Q: The target is Coiled-coil-helix-coiled-coil-helix domain-containing protein 7.

Target sequence: MSRNVQRLRDHDTNPCLAETDASRQCMDDNNYRKDMCASYFLKYKNCRKFWHAIMIQRRRDDVKPNMPTADERENILKSIGGTPY

Starting nanobody, numbered sequentially along the chain: QVQLQESGGGLVQAGGSLRLSCAASGRDFIVVDMGWYRQAPGKERELVATIIGFVKLKYADSVRGRFTIARDNAKNTVYLQMNSLNPEDTAVYYCNARALRIGDFDAYDYWGQGTQVTVSS

In silico complex, binder last:
């Protein structure tokens, strides 16, 4: 499964792109009924909270870039045993 | 809650070595930073070594080249190898962990009870 060059830049700056896409897909599949997609919205919200918390810790510790790149995020998730969202 | 269990302290002659260990346990937390601080009598607690964000190492200037910090992420355990010890390293050594609570991801600091390291001349 490959991504074009433009999505690589978006992927580096948006840690929750997959969760956004999943929420959209759920709404599209369910006639835009929000109640059918509550778990997807919760996962998106927790994804944003988690990576924001990581960015804050990296900022405090002077780790650049403050928001981890896509490769760094993959390594972080591996280190903690999977996604926490 | 995260609990920190320290081990490895003791009495050693100058020039000797010790290895400290600290295991973090608990549910529903992500331990992001682990490290060691120390406090000698009459002094403020100071950083010795820490691993930040799983990969960035930071050492106090006074221990650089003599102490090595390492972490086993799967076990949430941090180690401090202390070589070439001198009497000025005598202190209580405290394990520290910074963790994010799953759910809200607020950050919390946890401290061990401390382990005494005494270096005799």

A: Nothing here is measured in an assay; all structures and effects on binding are computed.

Q: The binder's D33, in CDR1, sits near the like charge of target D61. What does D33->Y do?

A: Predicted binding is greatly reduced. Y33 rests against target Q57, the pose shifts, and the binder's R98 loses its hydrogen bond to that glutamine. The ring's bulk probably outweighs any relief of repulsion.

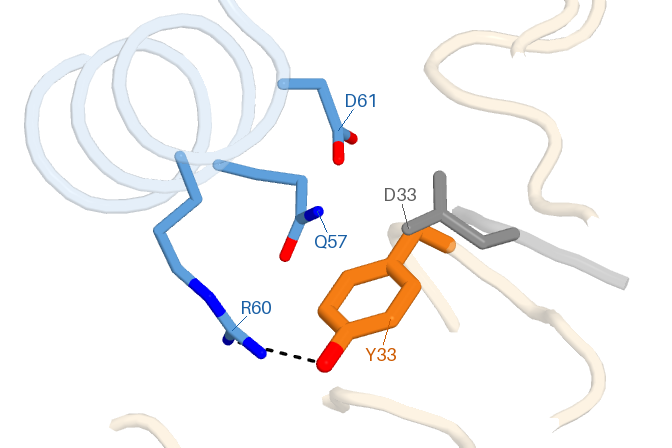
D33->Y near target Q57, R60 and D61, with the old side chain gray, the new one orange and target residues blue. These views use one predicted model apiece and draw its polar contacts as dashes; the description keeps to bonds found in a majority of the models.

Q: In CDR3, L100 lies against target F50 and A53. What about L100->K?

A: Predicted binding is essentially unchanged, and the parent stays. The nanobody docks differently, with K100 against target S79, so this says little about whether lysine suits the original spot.

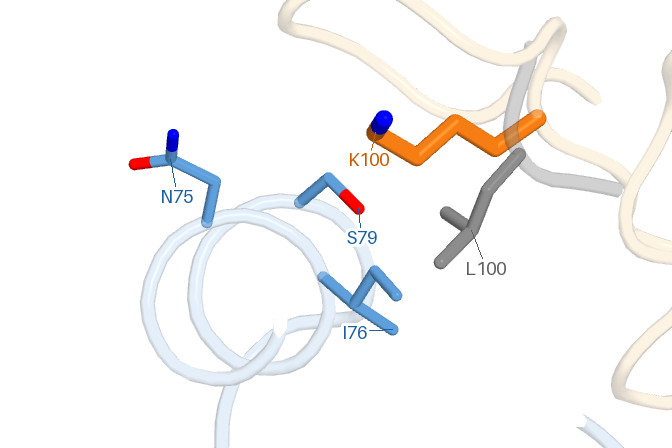
L100->K, binders superimposed, with target N75, I76 and S79.

Q: In CDR2, I52 touches target D61, while F54 covers target I76, S79 and I80. How does I52->V + F54->M fare?

A: The pair is predicted to be tolerated, without displacing the parent. V52 still touches D61, and M54 keeps only I76. New contacts from binder K56 to target V63 and binder K58 to the D61 backbone may compensate.

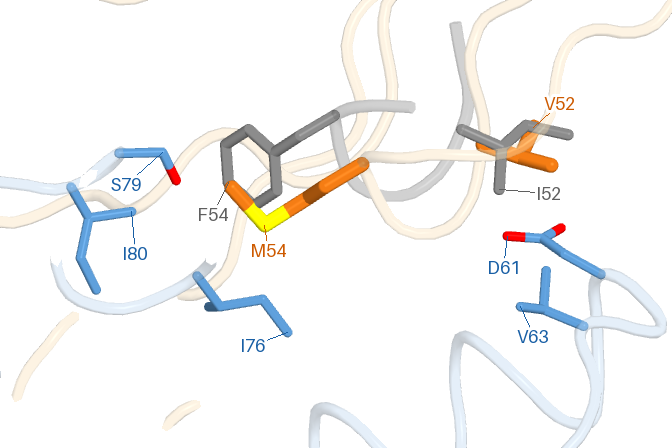
I52->V + F54->M with target D61, V63, I76, S79 and I80.

Q: CDR3's F105 nestles among target N46, K49, F50 and P84. And F105->L?

A: Computed binding goes down. L105 meets target K49, F50 and A53 in a shifted pose, and binder F54 leaves target S79 and I80. Leucine seems too small to replace the broad ring.

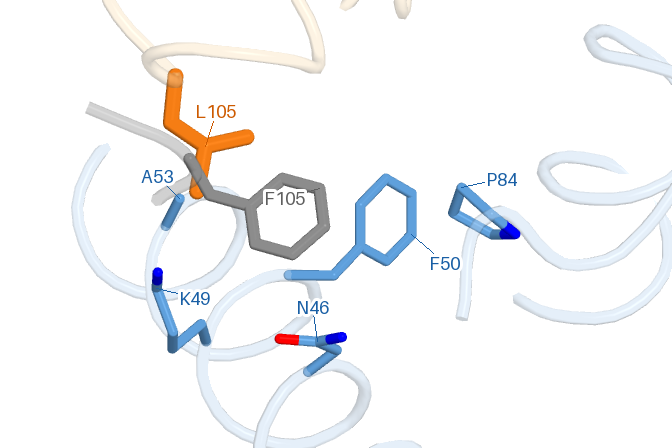
F105->L with target N46, K49, F50, A53 and P84.

Q: What if L100, beside target F50 and A53, is mutated by L100->W?

A: This mutant is far less likely to bind, by the model. It has no reliable placement on the target; perhaps tryptophan is too bulky against that helix.

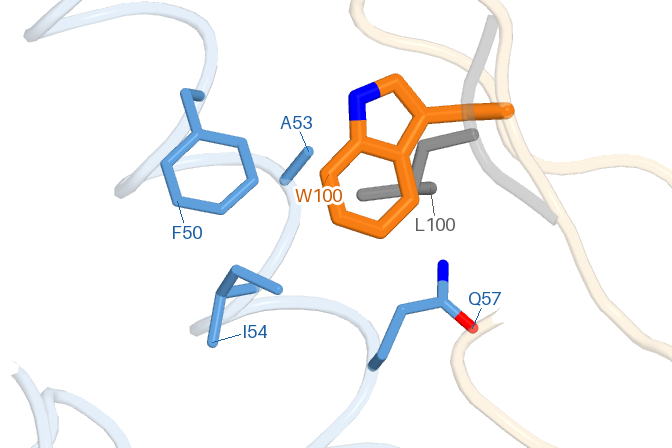
L100->W, overlaid on the parent's pose, with target F50, A53, I54 and Q57.

Q: L100->F + A107->Y changes that same leucine and a CDR3 alanine that grazes target Q57. What happens?

A: The pair is predicted to be severely damaging, and the docking becomes uncertain. The added rings may crowd the interface, though neither can be blamed alone.

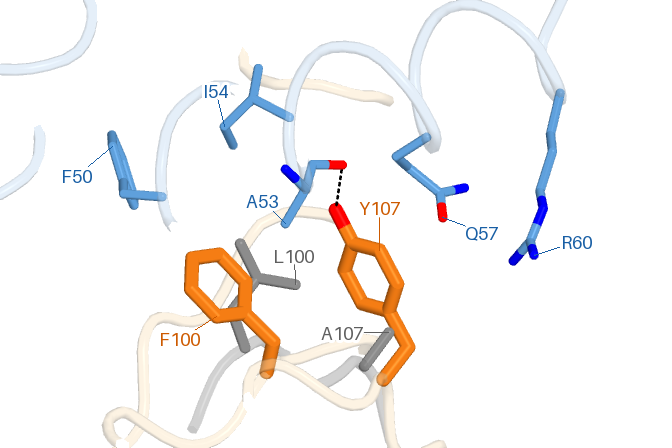
L100->F + A107->Y with target F50, A53, I54, Q57 and R60.

Q: CDR3's R98 hydrogen-bonds to target Q57, and L100 contacts target F50 and A53. What comes of R98->N + L100->Y?

A: Computed binding goes down sharply, with no trustworthy pose. Asparagine may fall short of Q57, tyrosine may fit poorly, or both.

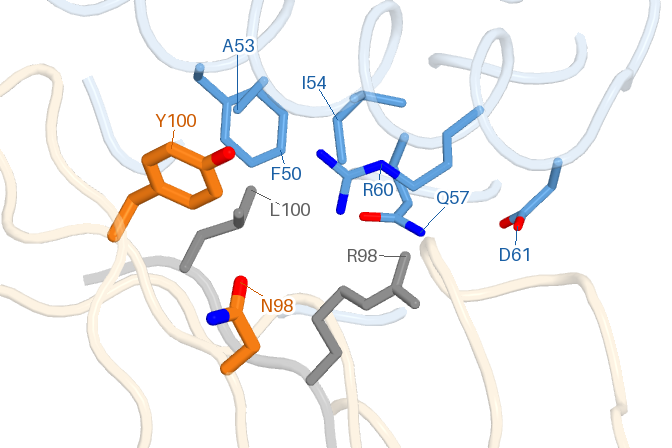
R98->N + L100->Y with target F50, A53, Q57 and D61.

Q: How about L100->F + D104->M, replacing that leucine on target F50 and A53 and a CDR3 aspartate with no consistent partner?

A: Predicted binding is reduced. The nanobody adopts another pose, with F100 on target I76, S79 and I80 and M104 brushing S79. The ring may prefer this other greasy patch, but the mutations' effects cannot be separated.

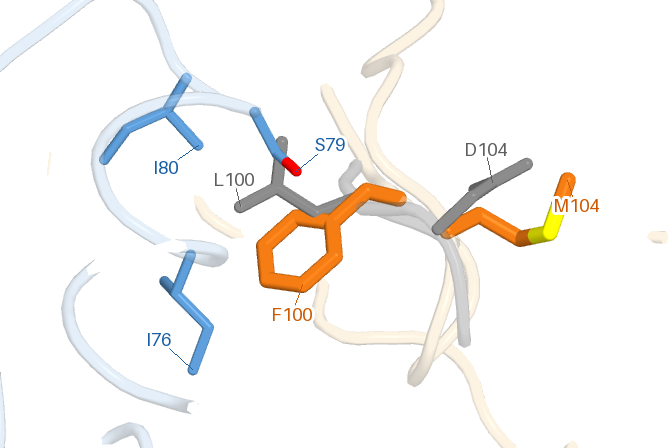
L100->F + D104->M, binders superimposed, with target I76, S79 and I80.

Q: Binder D33 is close to target D61, and binder I52 leans on it. What does D33->N + I52->K do?

A: Predicted binding is improved, and this mutant becomes the parent. N33 hydrogen-bonds to D61, and K52 forms a salt bridge with it. Binder F54 trades target S79 and I80 for I54. Replacing repulsion with attraction probably explains the gain, whose credit belongs to the pair.

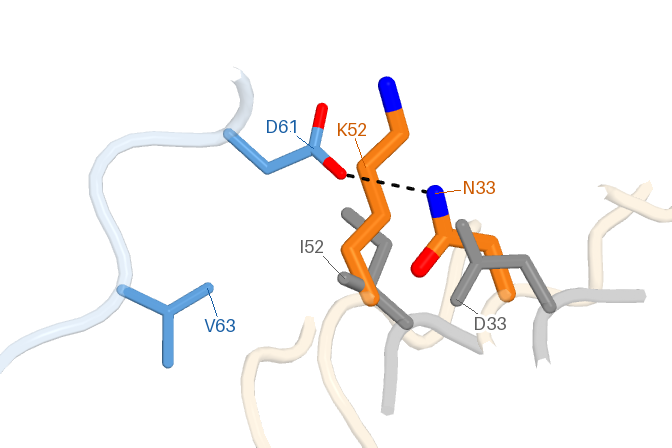
D33->N + I52->K with target D61 and V63.

Q: In this parent, CDR3's I102 touches target P84, and F105 touches target K49, F50 and P84. What about I102->W + F105->K?

A: Computed binding goes down steeply. In a different pose, W102 lies on target Q57, R58, D61 and V63, hydrogen-bonding to D61, while K105 only skims target S79. Losing the hydrophobic grip near P84 is a plausible cause.

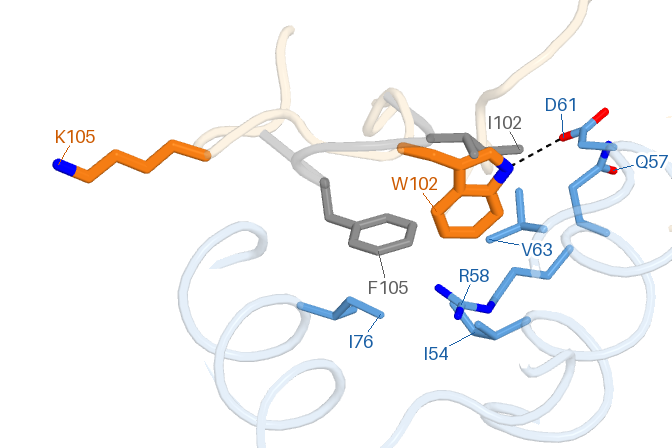
I102->W + F105->K, binders superimposed, with target Q57, R58, D61 and V63.

Q: Binder N33 hydrogen-bonds to target D61. How does N33->M fare?

A: It is predicted to be highly damaging, and no convincing complex emerges. Methionine cannot donate that bond and, like tyrosine earlier, may be too large here.

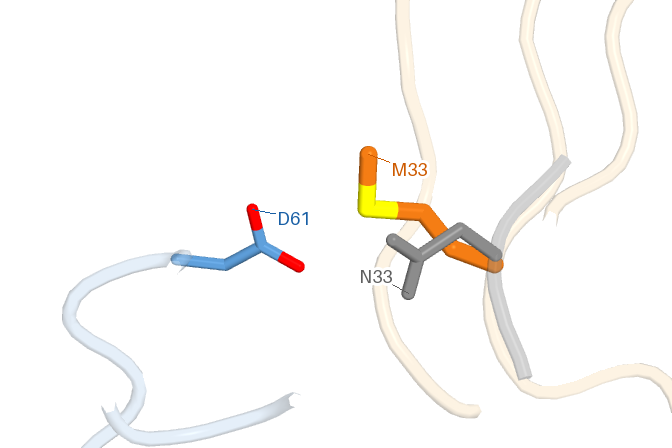
N33->M, overlaid on the parent's pose, with target D61.

Q: And F105->V, at the ring contacting target K49, F50 and P84?

A: By the model, the mutant is much less likely to bind. The nanobody reorients, putting V105 against target E72, N75 and I76, with a backbone hydrogen bond to target S79. Together with the leucine result, this suggests the phenylalanine anchors the pose.

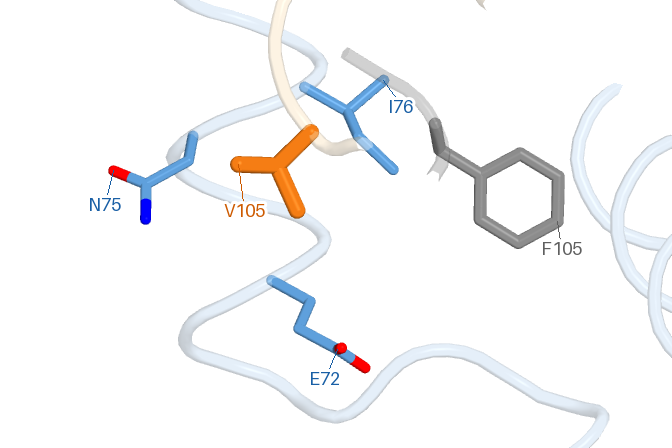
F105->V, binders superimposed, with target E72, N75 and I76.

Q: Binder L100 now rests on target A53, I54 and Q57. What does L100->F do alone?

A: Predicted binding is markedly reduced. F100 contacts target F50, A53 and I54, while binder F105 loses target P84. The ring may disturb the rest of CDR3, consistent with every aromatic mutant here faring poorly.

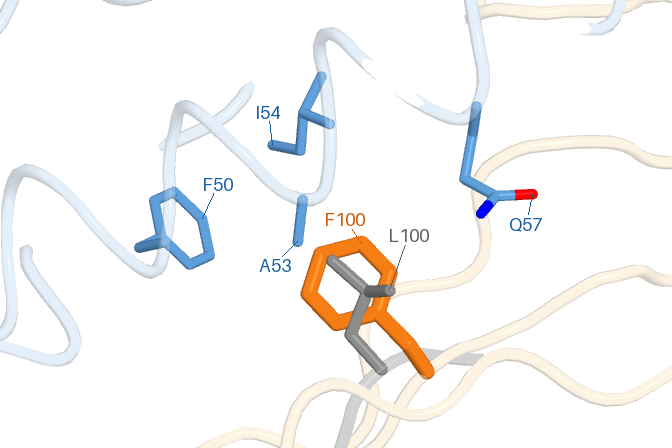
L100->F with target F50, A53, I54 and Q57.

Q: Binder F54 touches target I54 and I76, and binder I102 touches target P84. What follows from F54->V + I102->L?

A: A large drop in computed binding, with no dependable pose. Valine may leave the target isoleucines uncovered, but the change at 102 could also matter.

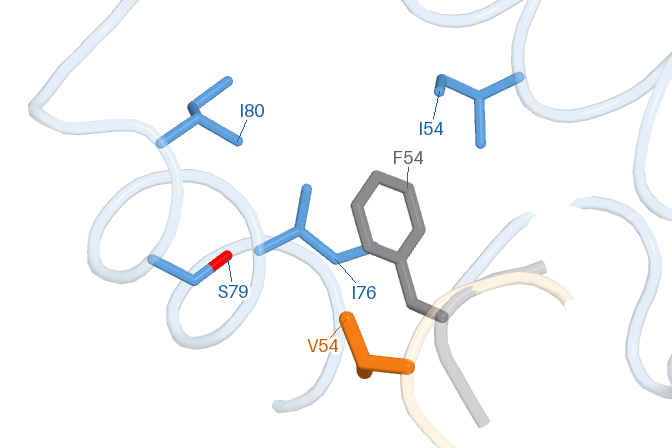
F54->V, overlaid on the parent's pose, with target I54, I76, S79 and I80.

Q: CDR2's G53 hydrogen-bonds through its backbone to target R58. What about G53->N?

A: It is predicted to be advantageous and is carried forward in the new parent. N53 fits against target R58 and V63 and hydrogen-bonds to target D61. Binder F54 moves from target I54 back to S79 and I80, and framework N73 gains a hydrogen bond to S79. The amide apparently fills free space while giving D61 another donor.

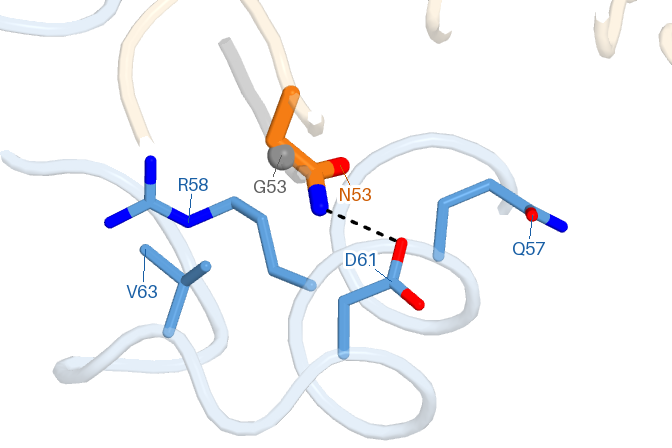
G53->N with target Q57, R58, D61 and V63.

Q: With binder N33 bonded to target D61 and binder F54 on target I76, S79 and I80, how does N33->S + F54->L fare?

A: Computed binding goes down a long way. S33 hardly reaches D61, L54 retains only I76, and binder N73 loses its bond to S79. Both replacements may be too short, though their shares are unknown.

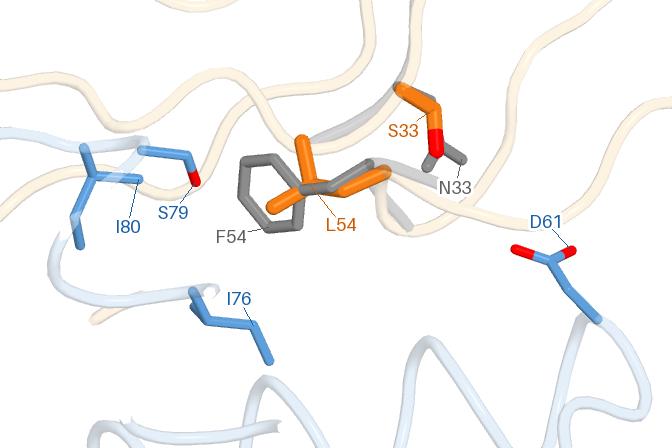
N33->S + F54->L with target D61, I76, S79 and I80.

Q: CDR1's I30 contacts target F50, I80 and P84. Binder R98 hydrogen-bonds to target Q57 and lies against the like-charged target R60. What does I30->F + R98->L do?

A: The model makes this mutant far less likely to bind. F30 loses F50, L98 merely touches Q57, and binder N33 no longer bonds to target D61. These losses seem to outweigh any relief of repulsion from R60.

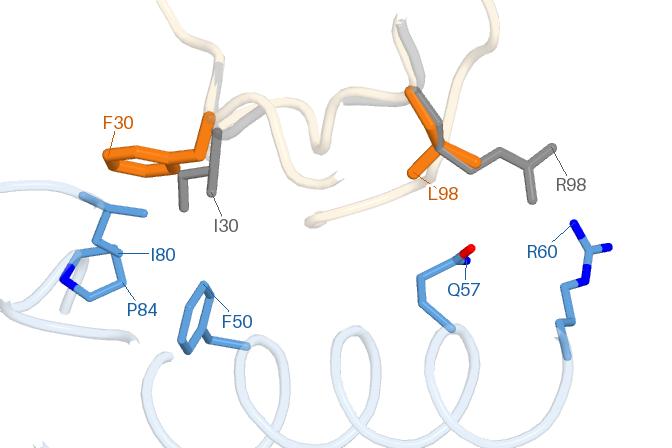
I30->F + R98->L with target F50, Q57, R60, I80 and P84.

Q: Which design is best overall?

A: The one carrying D33->N + I52->K + G53->N. Its predicted binding is greatly improved over the start, and its interface is modelled with confidence.

Its sequence: QVQLQESGGGLVQAGGSLRLSCAASGRDFIVVNMGWYRQAPGKERELVATIKNFVKLKYADSVRGRFTIARDNAKNTVYLQMNSLNPEDTAVYYCNARALRIGDFDAYDYWGQGTQVTVSS

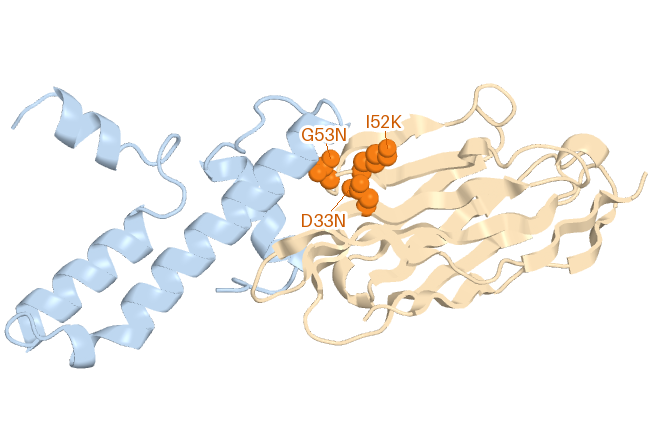
The final complex, target pale blue and binder pale orange, with side chains that differ from the start as orange spheres.

Q: What does this target want from a binder?

A: The predictions favor surrounding target D61 with hydrogen-bond donors and positive charge: binder N33, K52 and N53, with K56 bonding to the backbone of target D61 and D62. Binder R98 supplies a long polar reach to target Q57, although it changes only in paired mutants.

They also favor well-fitted hydrophobic contacts: binder F105 against target N46, K49, F50 and P84, binder I30 and I102 near P84, and a leucine at 100 along target A53, I54 and Q57. Binder F54 covers target I76, S79 and I80, with methionine tolerated in one pair.

They argue against negative charge or bulky side chains beside D61, aromatic rings at binder position 100, and smaller side chains at 105.